# Fitting a minibinder to the helices of a CopG family protein

How does a binder grip helices whose leucines, valines and isoleucines lie among glutamates, glutamines and arginine? It must cover the nonpolar surface without stranding polar groups away from water or a partner. That is the problem posed by this target, a ribbon-helix-helix protein of the CopG family from Bacilli.

Target sequence: MGDILVREVDELAIDKIEKAAKKAKVSRQVYLKSLLERIAYYDVFIEERDRFEKVVMASQKQMEQYLLQQSELYERVSRIESMLYLLLDSDEEEIQQQLIEVVGRELKQNE

The 88-residue minibinder meets it with two helices and starts as: RIRLRFRLDDDIEIDIDIDIDDDDDDDGGDEGPFGIFQKIMEKLAKIVELLERLKRRNSSSRRGKRIIKAVAIIMAQDMEKAARIARL

Backbone model:
Amino acid sequence: MGDILVREVDELAIDKIEKAAKKAKVSRQVYLKSLLERIAYYDVFIEERDRFEKVVMASQKQMEQYLLQQSELYERVSRIESMLYLLLDSDEEEIQQQLIEVVGRELKQNE
Amino acid sequence: RIRLRFRLDDDIEIDIDIDIDDDDDDDGGDEGPFGIFQKIMEKLAKIVELLERLKRRNSSSRRGKRIIKAVAIIMAQDMEKAARIARL
């Protein structure tokens, strides 16, 4: 616990502080103490909130990227599975060549 | 534990081993984010099976070997992606 002395405060500011204390139905000293303590701890609270929000946003972005990677891999693997079924059922050279070209494009896109 | 293996020749071998908890089976049978990964691994296992069938049917065909080789290369890339996803 300690005392704080502030000198040369503008008279208009003092008047506003007294009116605010009177509106809050507390003494000027109680009003100033509350105000100073809120200011002193406000920056710590804001810094902690901002840090927490940054961690949450980064985690959400990572989860979104993870889900996109899974979805893309699922679709690619499903297409490969379908093409293999067609190859097992098909003897036509043109169909097989078209499937190879599709597979080659998938390979290049996933670099 | 997931293990997928396929070998075409000396230049192409796919062998991947992903260790997953045994405590798997909550089953409720429901789809979460982990359900999609499991479906991916099931499809990769099926693709290995289909590649083995194609390898047996086309063992003397040069065109068939080219097709199997191209698909095996893509499989190796997909299995590496699955392994990276599992490590996240």

Every structure and every effect on binding here is a computer prediction, not a measurement. Each mutant is made from, and compared with, the reference, meaning the best design so far. Substitutions and numbered positions always belong to the binder.

## Mutant 1

Q: What follows from P to V at position 33, K to N at 43, K to R at 46 and I to L at 74? Binder P33 and K46 only graze the target, K43 forms a salt bridge with target E81, and I74 touches target I80, V103 and L107.

A: Predicted affinity is lower, and no reliable binding arrangement emerges. Losing the salt bridge may contribute, though no substitution is isolated.

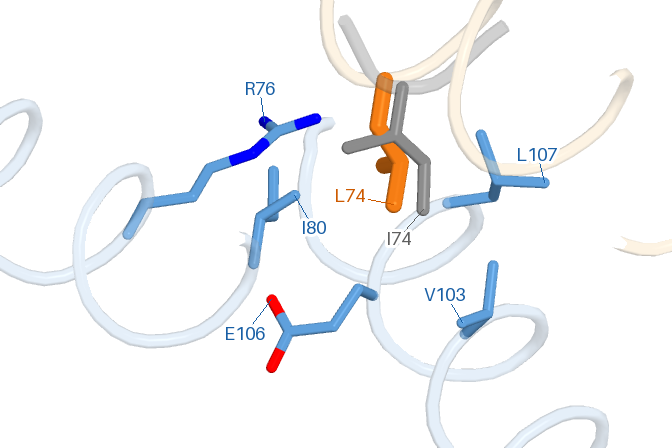
I to L at position 74 near target I80, V103 and L107, with the old side chain gray, the new one orange and target residues blue. Throughout, dashed lines are the polar contacts of just the one model drawn; the discussion ignores those that don't recur across predictions.

## Mutant 2

Q: What about I to L at position 40, K to R at 46, L to R at 50 and D to L at 78? Binder I40 touches target Q70, L73 and Y74, K46 is peripheral, L50 meets target leucines, and D78 pairs with target R76.

A: The set is expected to hurt, and the binder's placement becomes uncertain. Putting a charge against leucines is one plausible cost.

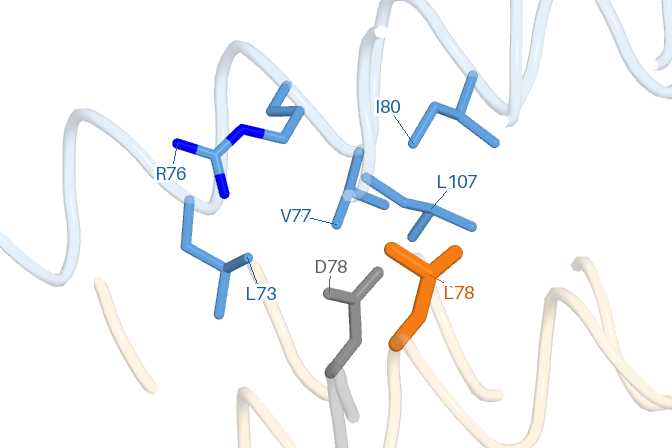
D to L at position 78, with target L73, R76 and V77.

## Mutant 3

Q: Binder L50 rests against target L84, Y85 and L88. What does L to I at position 50 do alone?

A: It is predicted to impair binding, leaving no dependable contacts to inspect. Both residues are nonpolar, so isoleucine's shape or weaker helix preference may be responsible.

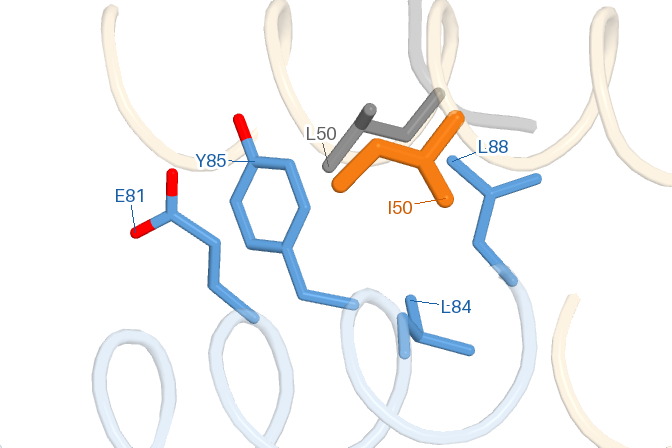
L to I at position 50, with target L84, Y85 and L88.

## Mutant 4

Q: How do I to L at position 40, K to E at 43, L to F at 44 and K to L at 46 fare? The first three old residues cover the target from Q70 to E81, while K46 hardly reaches it.

A: They are expected to reduce affinity. The complex is uncertain, but glutamate at 43 could repel target E81, which the lysine attracts.

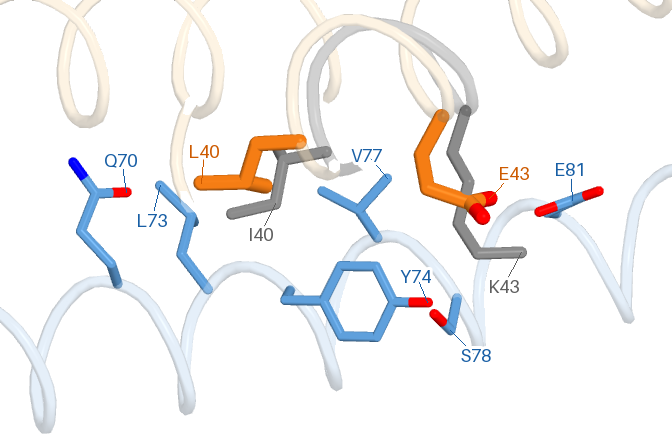
I to L at position 40 and K to E at 43, with target Y74, V77 and E81.

## Mutant 5

Q: Binder I67 sits against target L87, Q96 and I100. What happens with I to Q at position 67?

A: Predicted affinity is far lower, with no trustworthy docking. A polar amide probably suits this largely nonpolar patch poorly.

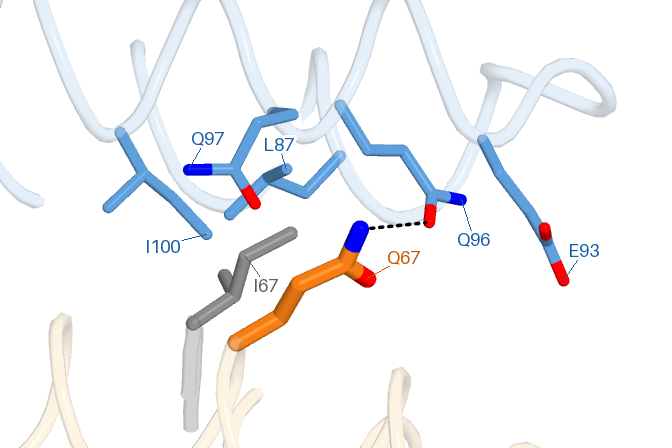
I to Q at position 67, with target L87, Q96 and I100.

## Mutant 6

Q: And I to K at position 67, replacing the same isoleucine beside target L87, Q96 and I100?

A: This is expected to hurt badly, and placement is again doubtful. Both results suggest that the position needs a hydrophobic side chain.

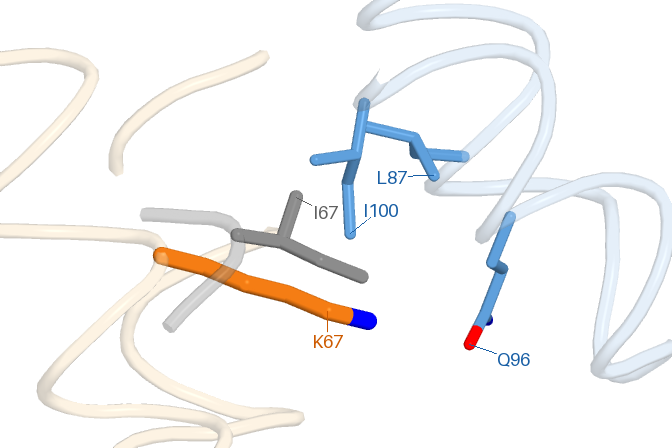
I to K at position 67, overlaid on the reference complex, with target L87, Q96 and I100.

## Mutant 7

Q: The binder's last residue leans on target Y66. What comes of L to F at position 88?

A: Predicted affinity is about the same, so leucine stays. The ring also touches target Y66, suggesting that either nonpolar group serves.

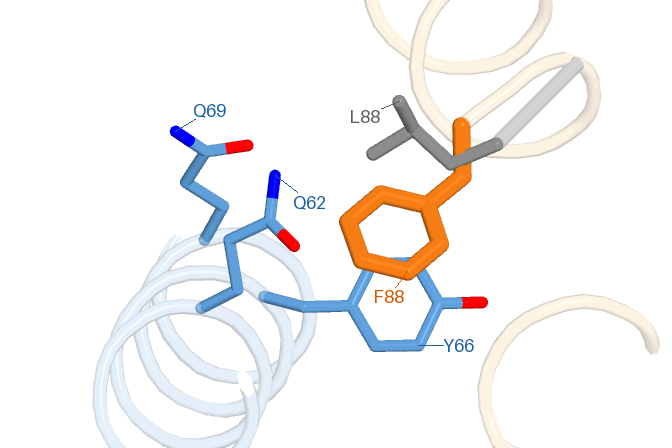
L to F at position 88, with target Q62, Y66 and Q69.

## Mutant 8

Q: What about F to V at position 37, I to V at 40, R to E at 53 and V to I at 71? Binder F37 brushes target Q70, I40 covers target Q70, L73 and Y74, R53 touches target L88, and V71 touches target L84.

A: The combination is predicted to impair binding. Without a reliable structure, thinner packing from the smaller valines is only a guess.

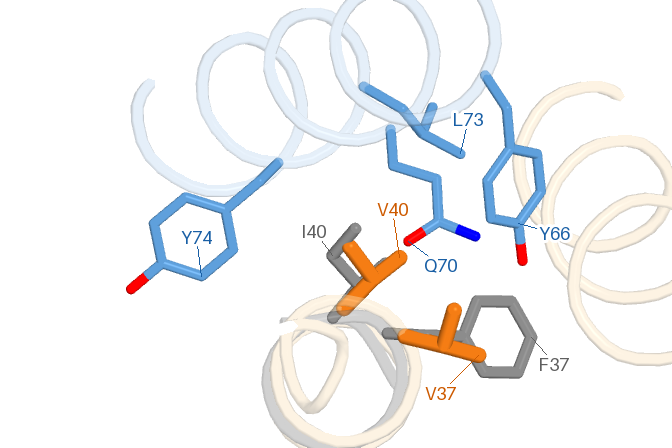
I to V at position 40 and F to V at 37, with target Q70, L73 and Y74.

## Mutant 9

Q: Binder K46 skims target E81 and Y85. Does K to N at position 46 matter?

A: Little change in binding is expected, and lysine is retained. Asparagine hydrogen bonds to target E81, but at the rim such a bond may merely replace one to water.

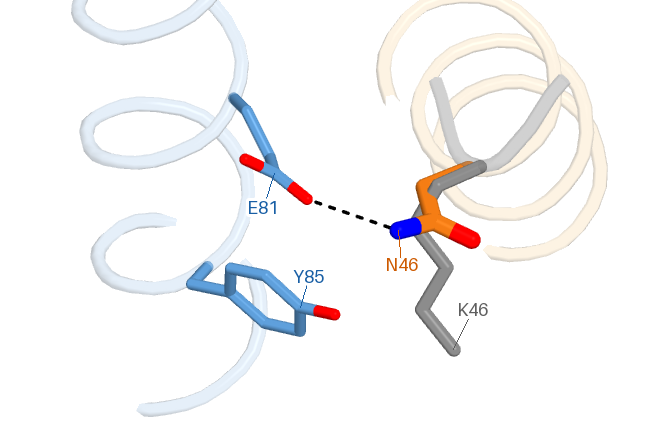
K to N at position 46, with target E81 and Y85.

## Mutant 10

Q: What results from K to L at position 39, L to F at 50, A to L at 70 and D to E at 78? The old residues' target partners include Y74, L84, V103 and R76, respectively.

A: Predicted affinity falls sharply, and no clear complex forms in the model. The larger side chains at 50 and 70 might crowd the interface.

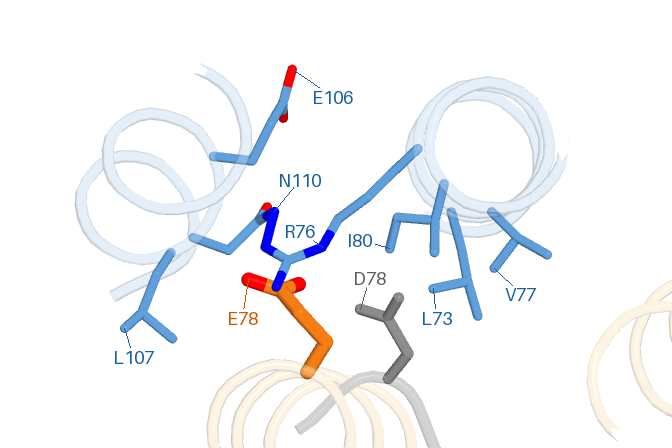
D to E at position 78, overlaid on the reference complex, with target L73, R76 and V77.

## Mutant 11

Q: How about P to V at position 33, L to F at 50, L to A at 54 and V to G at 71? The proline makes scant contact, while the others together cover target L84, Y85, L87 and L88.

A: These are expected to reduce affinity greatly. New contacts are uncertain, but alanine and glycine offer less nonpolar surface, and glycine may loosen the helix.

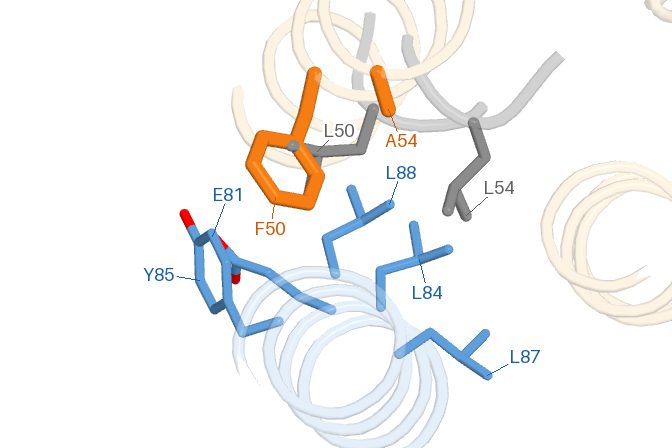
L to F at position 50 and L to A at 54, with target L84, L87 and L88.

## Mutant 12

Q: What of F to L at position 37, I to V at 40, K to I at 43 and V to T at 71? Binder F37 grazes target Q70, I40 and K43 share target Y74, K43 pairs with target E81, and V71 meets target L84.

A: They are predicted to impair binding severely, leaving the docking unresolved. The lost charge pair may again contribute. The starting design remains the reference.

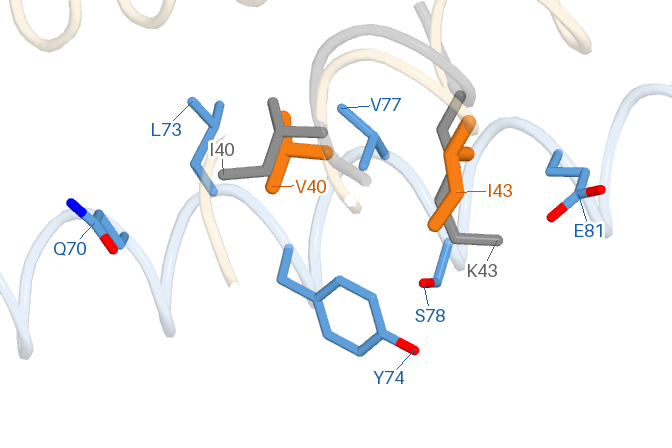
K to I at position 43 and I to V at 40, with target Y74, V77 and E81.

## Mutant 13

Q: Binder D78 touches target L73 and V77 and forms a salt bridge with target R76. What does D to Y at position 78 do?

A: It is expected to help, and this mutant becomes the reference. Tyrosine loses the salt bridge but keeps those neighbors and hydrogen bonds to target E106. Its ring and hydroxyl plausibly suit this mixed surface, although contacts also shift elsewhere.

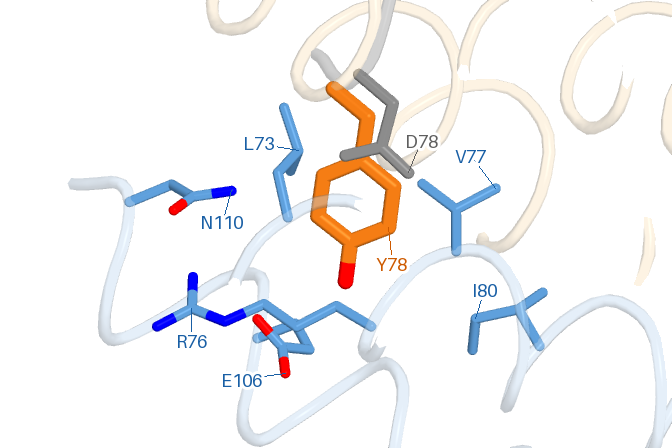
D to Y at position 78, with target L73, R76, V77 and E106.

## Mutant 14

Q: Binder L44 contacts target V77. How does L to I at position 44 fare?

A: Predicted affinity is higher, so the substitution is carried forward. Isoleucine touches the same valine, while binder I36 gains target Y74 and some other contacts lapse. These shifts do not clearly explain the gain.

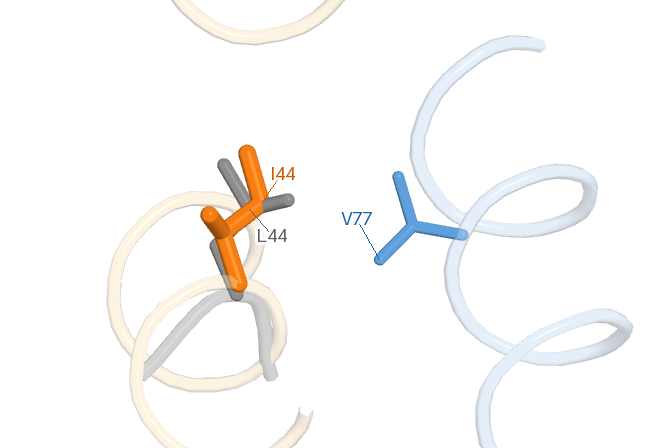
L to I at position 44, with target V77.

## Mutant 15

Q: What follows from K to R at position 46, I to V at 47, G to I at 64 and K to R at 81? Binder K46 skims target E81, I47 meets target V77, E81 and L84, G64 has no consistent partner, and K81 touches target L73.

A: The set is expected to enhance affinity and joins the reference. Binder R46 forms a salt bridge with target E81, V47 lets go of target V77, I64 reaches target Q96, and R81 hydrogen bonds to target N110. Any of the added contacts could contribute.

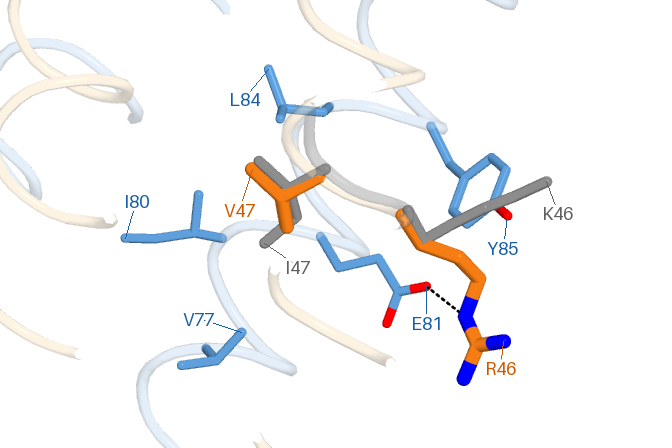
I to V at position 47 and K to R at 46, with target V77, E81 and L84.

## Mutant 16

Q: Binder V48 has no lasting contact with the target. What does V to F at position 48 bring?

A: Predicted binding is essentially unchanged, and valine stays. Phenylalanine finds no steady partner either, presumably because it lies outside the interface.

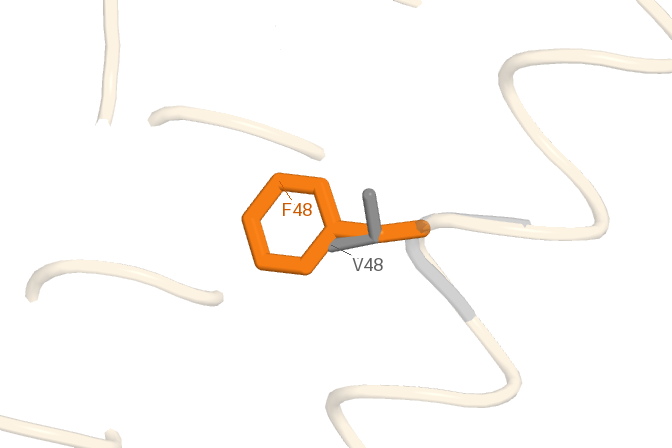
V to F at position 48, with no target residue near enough to draw.

## Mutant 17

Q: Binder Y78 spans target L73, R76, V77 and E106. What happens with Y to H at position 78?

A: Affinity is expected to hold level, so tyrosine remains. Histidine preserves the hydrogen bond to target E106, suggesting that either polar ring can do this job.

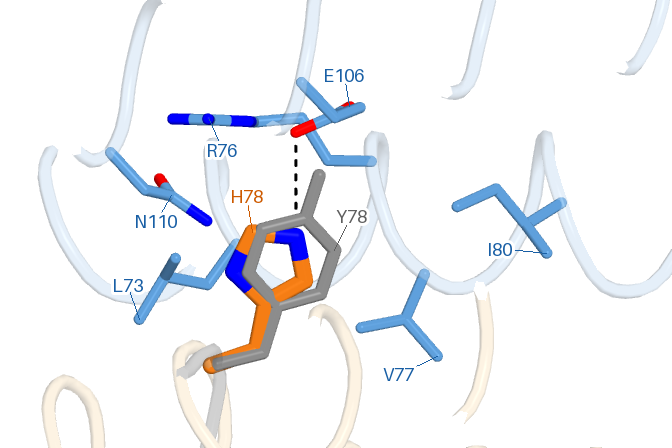
Y to H at position 78, with target L73, R76, V77 and E106.

## Mutant 18

Q: Binder I85 lies against target Y66, Q69 and Q70. What about I to Q at position 85?

A: No real change in affinity is predicted, and the reference stands. Glutamine hydrogen bonds to target Q70, so this partly polar patch seems to accept either chemistry.

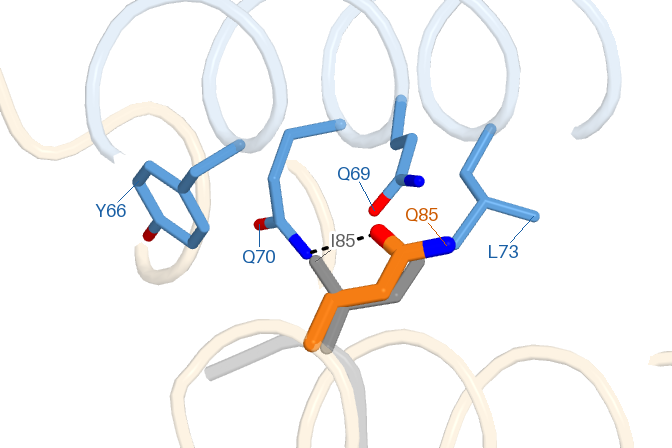
I to Q at position 85, with target Y66, Q69 and Q70.

## Mutant 19

Q: How do P to Y at position 33, S to N at 61, V to I at 71 and I to L at 85 fare? Binder P33 now touches target M63 and Y66, S61 lacks a regular partner, V71 meets target I80, and I85 covers target Y66, Q69 and Q70.

A: Together they are predicted to improve binding and are kept. Binder Y33 lies against target M63 and L67, hydrogen bonding to the methionine's backbone. Binder N61 hydrogen bonds to target E92, I71 meets target L99, V102 and V103, and L85 keeps the old neighbors. Broader coverage may explain the gain, but no single substitution can be credited.

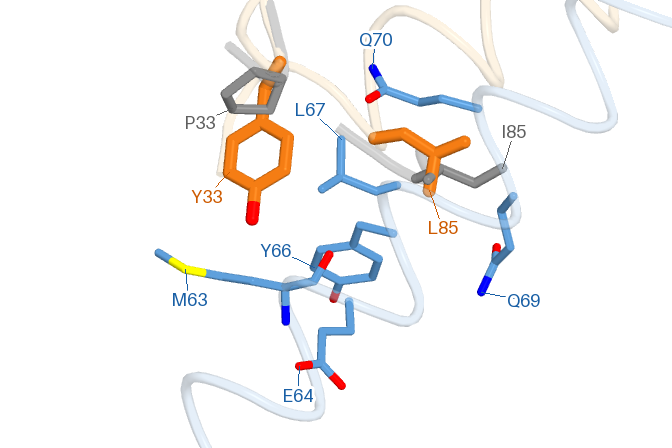
P to Y at position 33 and I to L at 85, with target M63, Y66, L67 and Q70.

## What this target wants

Mutant 19 is the best design overall, with a confidently modelled interface and far higher predicted affinity than the start.

Final sequence: RIRLRFRLDDDIEIDIDIDIDDDDDDDGGDEGYFGIFQKIMEKIARVVELLERLKRRNSSNRRIKRIIKAIAIIMAQYMERAARLARL

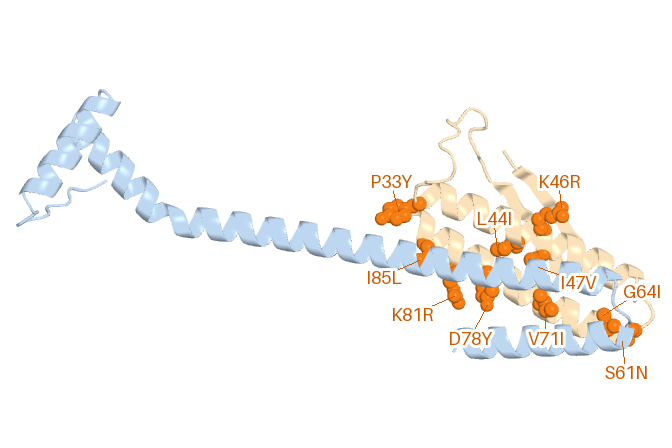
The final complex, with the target pale blue, the binder pale orange and side chains that differ from the start as orange spheres.

On the binder's first helix, the predictions favor a nonpolar stripe of I40, I44, V47, L50, L51 and L54 along the target from L73 to L88, with binder K43 and R46 pairing with target E81. Shape matters: isoleucine is preferred at 44, but leucine at 50.

On the second helix, they favor hydrophobic I67 near target I100 and a polar ring, tyrosine or histidine, at 78 to reach target E106. Binder Y33, N61, I64, I71 and R81 extend the modelled interface, though, like R46 and V47, they are supported only in combination. Positions 48, 85 and 88 tolerate the alternatives tried.

The predictions argue most clearly against glutamine or lysine at 67 and isoleucine at 50. More tentatively, they discourage removing the positive charge at 43 or trimming several nonpolar contacts at once.